Side-chain swaps in a nanobody against a Bacteroidota toxin

The target is a toxin from Bacteroidota, or possibly one domain of that toxin.

Target sequence: MANFKFTNKAVEDLSKIWDYTFEVWSERQADIYYESLISDCQKIADNTSLGKNYDGITQNLLGIKSNRHIIFYRSLNDNHVEIARILHERMDLKKKINE

Starting nanobody binder, numbered sequentially along the chain: EVQLVESGGGLVQPGGSLRLSCAASGRTFSSLSMAWFRQAPGQEREFVAGIIFFRGTTLYADSVRGRFTNSRDNSKNTLYLQMNSLRAEDTAVYYCAATEYLVRSPEQFRKNMEYWGQGTLVTVSS

Co-folded model of the target and the binder:
């Protein structure tokens, strides 16, 4: 089973998603949404070719849709993936990633 | 680079309590999964307790469940192990360990720790 980790910005993204879902819906819904994102992160780590190429935004960036967000990632080496950002699909992705 | 510094070890009588501390530096503390391991003379290093990145879910080895409490204080970048009802078999060098990778099981903690402290000795003796 391959490993993944989050950049500091991805941790902030995840925290904001959790906090928003908690405030708008419930703690239970926030945990469900979080676990869905983590499940997709695990799928990405197990097969890094699943995502589409986002080289137009930045070099060596891949991304895959998870619920209403896009999980952006890079393969580090065999069995290791770095989650770069988790951004809502309606955001200005280029702007947010280059911040 | 993550650096880990343990403290709080010492000599204690059976039934007593100790609190171990592990101060982390060098990276955002909230992005780490962290654990305590211990090693008695002539034994393999064993998993004691872990805290999973982000939500802070705690895991315990069966031998310490109910007696030890693993916790962290993100404002102080410090992991704690409160050890109560200590027994002679708890005597060991205790190590703090951490990883930036998401780990969610005792096996993953054993296999994926990237950073290790120097260890602190806990002796439980009459």
């Amino acid at each position: 089973m391959a490993n993944f980790k989050f950049t500091n910005k991805a941790v902030e993204d995840l925290s904001k998603i959790w906090d928003y879902t908690f405030e708008v819906w419930s703690e239970r819904q926030a945990d469900i949404y979080y676990e869905s994102l983590i499940s997709d992160c695990q799928k990405i780590a197990d097969n890094t070719s699943l995502g589409k190429n986002y080289d137009g935004i930045t070099q060596n960036l891949l991304g895959i849709k998870s619920n209403r967000h896009i999980i952006f990632y890079r393969s580090l080496n065999d069995n290791h993936v770095e989650i770069a950002r988790i951004l809502h699909e309606r955001m200005d992705l280029k702007k947010k990633i280059n911040e | 680079e993550v650096q880990l510094v343990e403290s709080g070890g010492g000599l204690v009588q059976p039934g007593g309590s100790l609190r171990l501390s592990c101060a982390a530096s060098g990276r955002t503390f909230s992005s780490l999964s962290m654990a305590w391991f211990r090693q008695a003379p002539g034994q393999e290093r064993e998993f004691v307790a872990g805290i999973i990145f982000f939500r802070g879910t705690t895991l315990y080895a069966d031998s310490v469940r109910g007696r030890f409490t693993n916790s962290r204080d993100n404002s102080k970048n410090t992991l704690y192990l409160q050890m109560n009802s200590l027994r002679a078999e708890d005597t060991a060098v205790y190590y703090c360990a951490a990883t930036e990778y998401l780990v969610r099981s005792p096996e993953q903690f054993r296999k994926n720790m990237e950073y290790w402290g120097q260890g602190t000795l806990v002796t439980v003796s009459s």

Every structure and outcome here comes from computation, not from experiment.

Our calculations indicate that the first trial, F53P with R104Y, disfavors complex formation. In the starting design, the binder's Phe53 in CDR2 rests against the target's Phe6 and Val11, while Arg104 in CDR3 forms a salt bridge with the target's Glu35. Proline removes an aromatic ring and tyrosine removes a charge. The variant has no reliable pose, and either swap could be responsible. The starting sequence remains the working design.

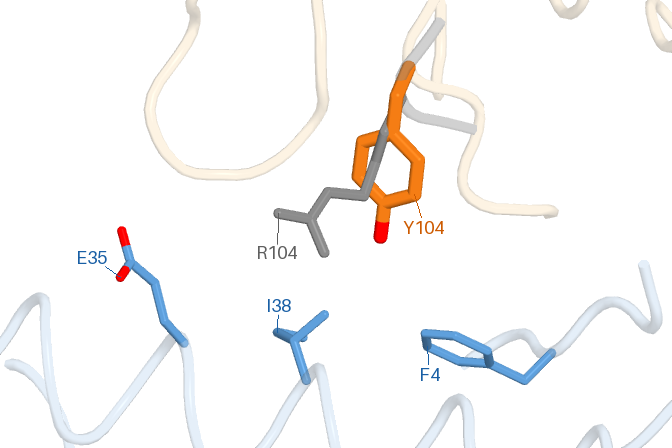
R104Y near the target's Phe4, Glu35 and Ile38, with the old side chain gray, the new one orange and target residues blue. Throughout, dashed lines are the polar contacts of just the one model drawn; a bond that most other predictions lack is treated as absent in the text.

Think of F53L with Y101V as a predicted downgrade to binding. The binder's Tyr101, in CDR3, lies across the target's strand residues Asn3, Phe4, Lys5 and His80. Both swaps trade a ring for a smaller aliphatic group, which may cover too little surface, but the modelled complex is too uncertain to show this. Neither is kept.

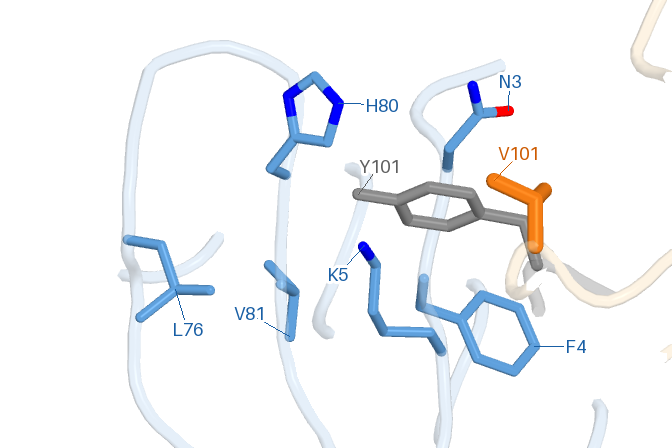
Y101V near the target's Asn3, Phe4, Lys5 and His80.

The T58P, Y101I variant is predicted to bind about as strongly as the working design. Position 58, in CDR2, has no lasting contact with the target before or after. Ile101 holds on to only the target's Asn3, while the binder's Phe53 now also reaches the target's Leu14, perhaps compensating. The working design stays as it is.

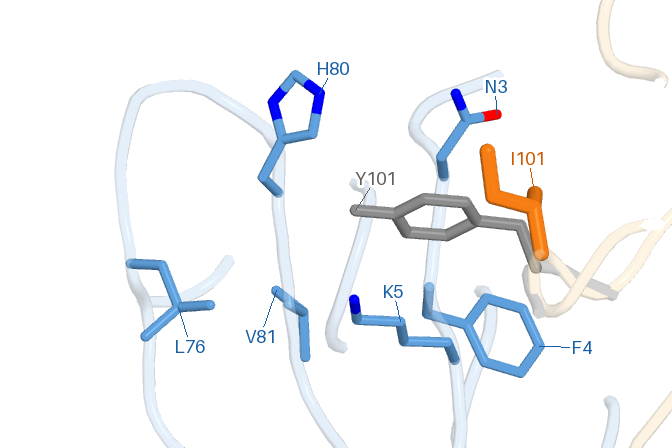
Y101I near the target's Asn3, Phe4, Lys5 and His80.

A change is made to the binder: F54Y. The predicted outcome is a decline in binding. Phe54, in CDR2, nestles among the target's helical residues Leu14, Ser15, Trp18 and Tyr34. Tyrosine adds only a hydroxyl, so this largely nonpolar site may lack room or a hydrogen-bond partner for it, though no dependable pose confirms that. Phe54 stays.

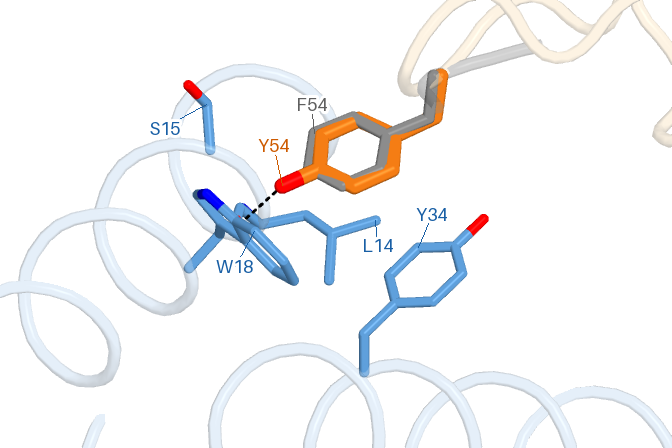
F54Y near the target's Leu14, Ser15, Trp18 and Tyr34.

F53H in the binder, compared with the working design, produces much looser predicted binding. The variant cannot be placed on the target with confidence. Histidine keeps a flat ring but brings polar nitrogens, which plausibly suit the target's greasy Phe6 and Val11 poorly. The swap is dropped.

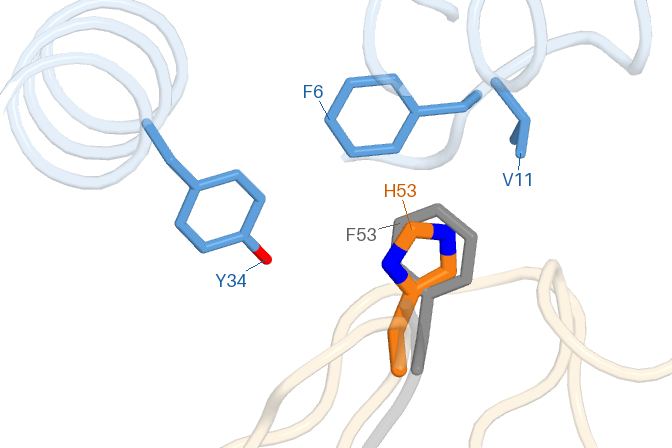
F53H near the target's Phe6, Val11 and Tyr34.

Per the model, F53M with R104N probably lowers affinity sharply. Methionine replaces the rigid ring beside the target's Phe6 and Val11 with a flexible chain, and neutral asparagine cannot form a salt bridge with the target's Glu35. No clear pose emerges, and the blame cannot be divided. Both are discarded.

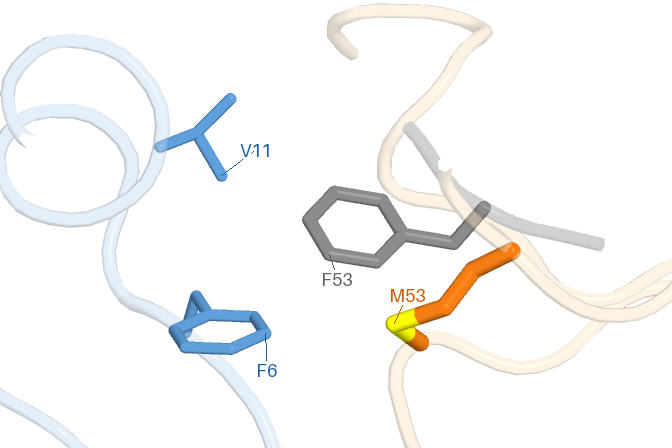
F53M near the target's Phe6 and Val11.

Our calculations indicate that S31G with R55Y is roughly neutral toward complex formation. Ser31, in CDR1, only grazes the target's Asn8 and Val11, so glycine has little to lose. Arg55, in CDR2, lies against the target's Trp18 and Tyr34 and forms salt bridges with Glu27 and Asp31. Tyrosine keeps the aromatic packing and hydrogen-bonds to Asp31, which may make up for the missing charge. The binder's Asn112 also loses its hydrogen bond to the target's Asn3. Neither swap is adopted.

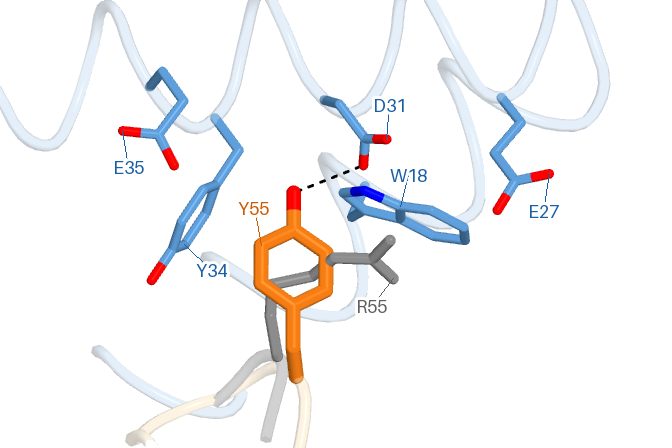
R55Y near the target's Trp18, Glu27, Asp31 and Tyr34.

Think of R104F with N112D as a downgrade to predicted binding. These CDR3 swaps remove the positive partner of the target's Glu35 and put a negative charge where Asn112 hydrogen-bonds to the target's Asn3. Either could hurt, and the variant's pose is too doubtful to tell which. The working design is unchanged.

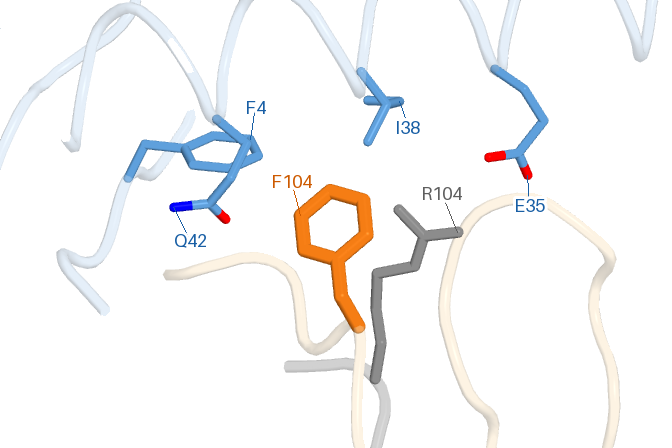
R104F, with the variant laid onto the earlier design's pose, near the target's Phe4, Glu35, Ile38 and Gln42.

The R27N, S31H variant is predicted to bind more strongly. Position 27, in CDR1, makes no consistent target contact in either form. Where Ser31 merely brushes the target's helix, His31 packs against Asn8 and Val11 and hydrogen-bonds to Asn8. A larger polar side chain bridging that gap is the likelier explanation, although the swaps are not tested apart. Both enter the working design.

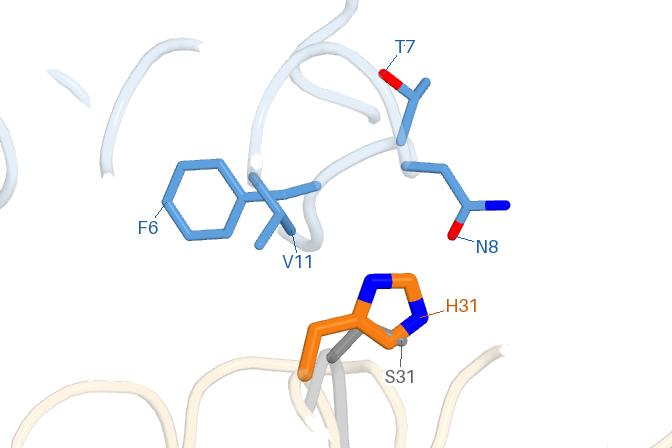
S31H near the target's Phe6, Asn8 and Val11.

The binder next receives L102Y, and the predicted outcome is a large improvement in binding. Leu102, in CDR3, makes a backbone-to-backbone hydrogen bond with the target's Phe4 and packs against Phe4 and Ile38. Tyrosine keeps these same partners, and the binder's Phe53 gains contact with the target's Leu14. The broader ring may fill the space between strand and helix better, but the contacts alone do not explain so large a gain. L102Y is carried forward.

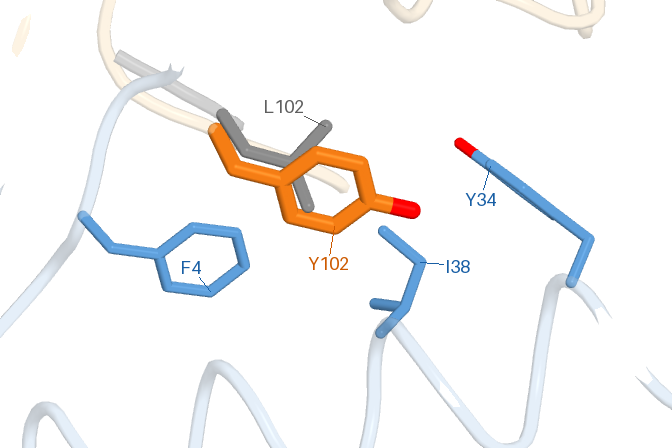
L102Y near the target's Phe4, Tyr34 and Ile38.

E100S and N112L, both in CDR3, produce tighter predicted binding than the working design. Glu100 forms a salt bridge with the target's Lys5 in the starting design, but by now only skims Lys5 and Phe6. Ser100 makes a backbone-to-backbone hydrogen bond with Phe6, and Leu112 packs against the target's Asn3 in place of a hydrogen bond. The binder's Tyr102 now reaches Phe6 and its Glu114 pairs with Lys5, while Arg55 slips off the target's Tyr34. The smaller serine may let the loop settle against the strand, though the credit belongs to the pair. Both join the working design.

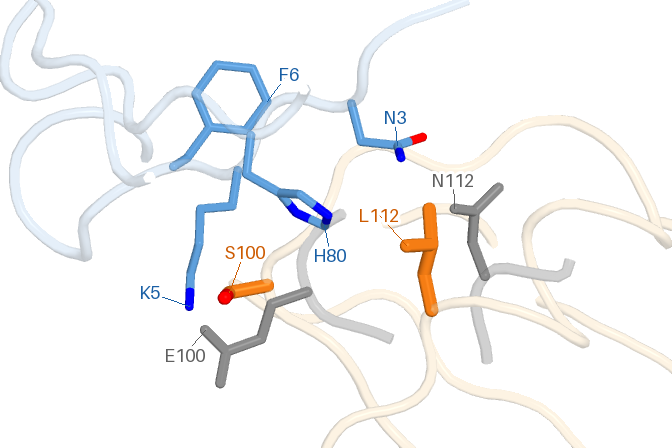
E100S and N112L near the target's Asn3, Lys5, Phe6 and His80.

Per the model, K111R probably leaves affinity about where it is. Lys111, in CDR3, has no regular contact with the target, and arginine keeps the charge while only just reaching the target's Asn3. The position appears peripheral, and the swap is not kept.

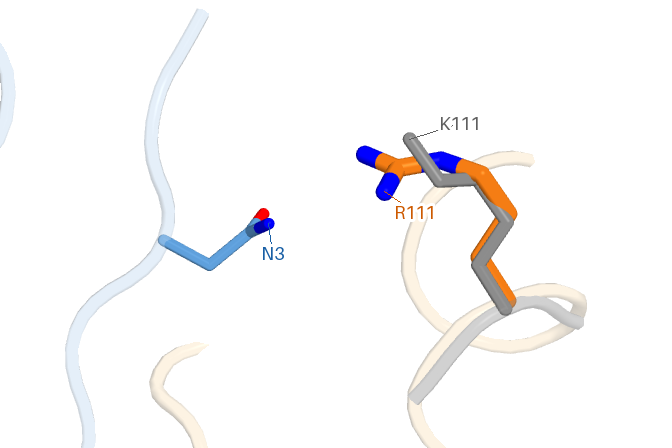
K111R near the target's Asn3.

Our calculations indicate that Y102T strongly disfavors complex formation. Threonine retains the backbone hydrogen bond and packing with the target's Phe4, but loses Phe6 and Ile38. The binder's Ser100 also loses its backbone bond to Phe6. A short, polar side chain seems unable to fill this hydrophobic space or steady the neighboring backbone. Tyr102 stays.

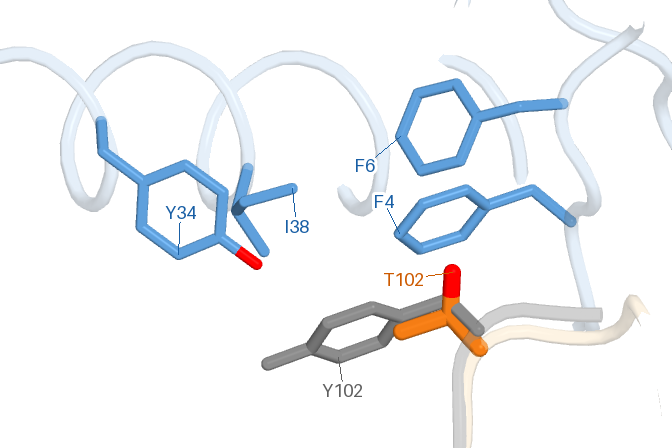
Y102T near the target's Phe4, Phe6, Tyr34 and Ile38.

Think of F53V as a roughly neutral swap for predicted binding. Valine gives up the ring's packing on the target's Phe6, Val11 and Leu14 and only brushes Tyr34, so the contacts do not account for the result. Perhaps the improved interface now depends less on position 53, or a small nonpolar residue is easier to accommodate than histidine. The working design keeps Phe53.

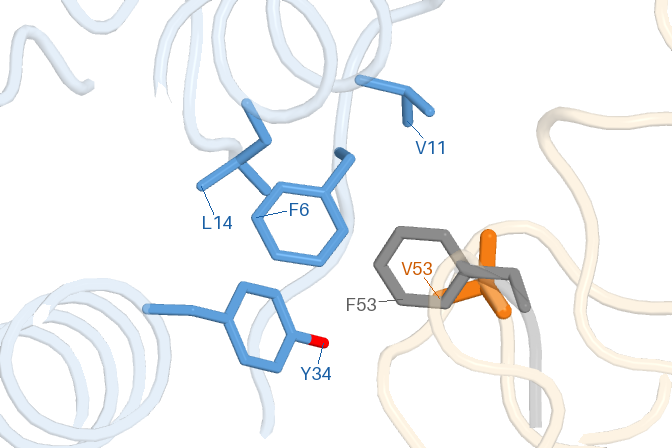
F53V near the target's Phe6, Val11, Leu14 and Tyr34.

The T28S, K111R variant is expected to bind about as strongly as the working design. Thr28, in CDR1, leans on the target's Asn8, and serine, a methyl group smaller, hardly reaches it. Arg111 this time hydrogen-bonds to the target's Asn3. These small changes may cancel, or neither may matter much. Neither is retained.

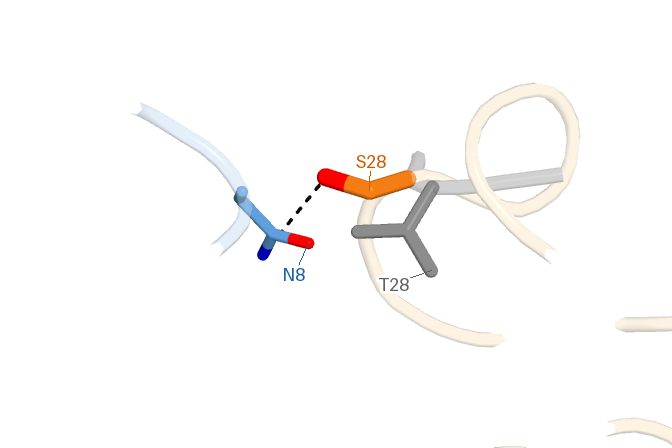
T28S near the target's Asn8.

A change is made to the binder: Y102V. The computed outcome is a decline in binding. Valine keeps the backbone bond to the target's Phe4 and packs against Phe4 and Phe6, but falls short of Ile38, and the bond from the binder's Ser100 to Phe6 disappears again. The loss is milder than with the similarly shaped threonine, suggesting that both size and nonpolar character count here. The swap is set aside.

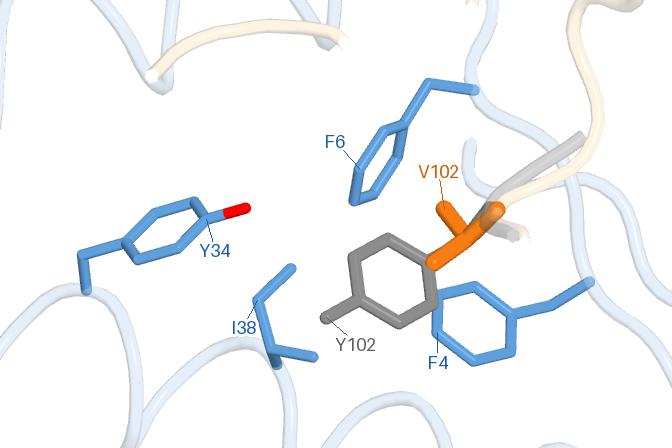
Y102V near the target's Phe4, Phe6, Tyr34 and Ile38.

F53M with T57I, compared with the working design, produces about equivalent predicted binding. Met53 keeps the target's Phe6 but loses Val11 and Leu14, and position 57, in CDR2, stays out of steady contact. The binder's Arg55 trades the target's Trp18 and Glu27 for Tyr34 and Glu35, and Arg104 gains a hydrogen bond to the target's Gln42. These flexible arginines may offset the loss by finding new partners. Neither swap is taken up.

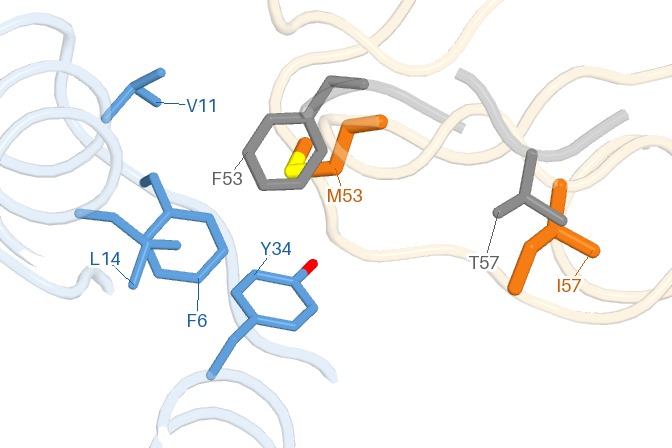
F53M and T57I, with the target's Phe6, Val11, Leu14 and Tyr34.

Per the model, F54L with Y101H probably lowers affinity. Leu54 keeps phenylalanine's neighbors on the target helices and adds a backbone hydrogen bond to Tyr34. Tyr101 spans the target's Asn3, Phe4, Lys5 and His80, with a hydrogen bond to His80, whereas His101 touches only Lys5. That points toward position 101, though leucine may also fill its site less well. Both are rejected.

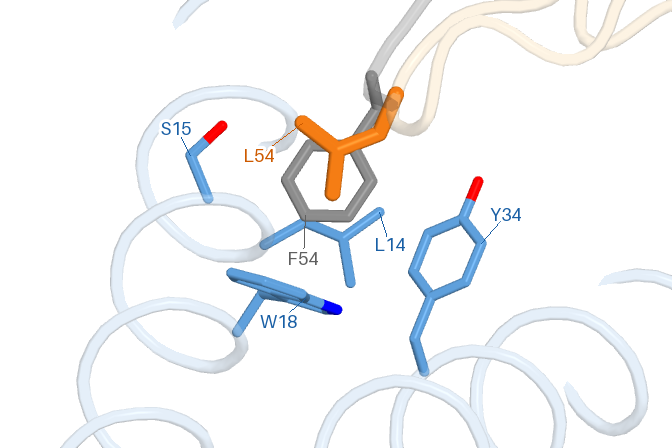
F54L near the target's Leu14, Ser15, Trp18 and Tyr34.

Our calculations indicate that Y101H with L112R strongly disfavors complex formation. His101 packs against the target's Asn3 and Lys5 and hydrogen-bonds to Asn3, but again loses Phe4 and His80. Arg112 still lies against Asn3 and adds a hydrogen bond to the backbone of the target's Met1. New hydrogen bonds apparently cannot repay the lost packing or the cost of placing a charge here, and the two effects are not separated. Neither swap is kept.

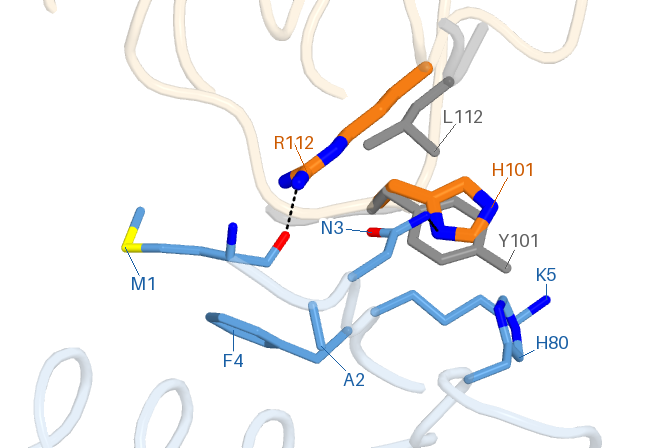
Y101H and L112R near the target's Met1, Asn3, Phe4, Lys5 and His80.

The best design overall carries R27N, S31H, E100S, L102Y and N112L. It is predicted to bind far better than the starting nanobody, and its interface is modelled with confidence.

Final sequence: EVQLVESGGGLVQPGGSLRLSCAASGNTFSHLSMAWFRQAPGQEREFVAGIIFFRGTTLYADSVRGRFTNSRDNSKNTLYLQMNSLRAEDTAVYYCAATSYYVRSPEQFRKLMEYWGQGTLVTVSS

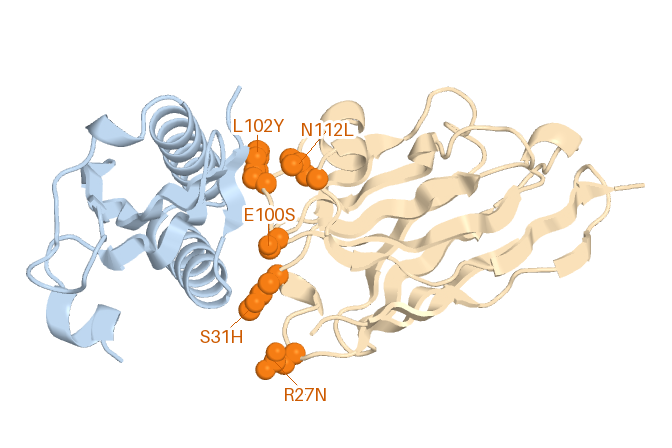
The whole final complex, with the target pale blue, the binder pale orange and the side chains that differ from the start as orange spheres.

For this target, the predictions favor a CDR3 that pairs with an exposed strand, with binder positions 100 and 102 making backbone hydrogen bonds to the target's Phe6 and Phe4. The clearest preference is a large aromatic side chain at 102, where tyrosine covers the target's Phe4, Phe6 and Ile38. Serine at 100 and leucine at 112 are favored as a pair, with the binder's Glu114 meeting the target's Lys5. Tyrosine at 101 gives broad coverage of the target's strands, although one variant with isoleucine holds level.

Along the target's helices, the predictions favor phenylalanine at binder position 54 and a nonpolar residue at 53, whose size seems to matter little in the improved design. Arginine at 55 suits the target's Trp18, Glu27 and Asp31, with tyrosine a possible alternative. Histidine at 31, introduced alongside Asn27, ends up against the target's Val11 and Glu12.

The predictions argue against short side chains at 102, histidine at 53 and tyrosine at 54. They also suggest caution with histidine at 101, a charge at 112 and replacing Arg104, though each of these is seen only alongside another swap.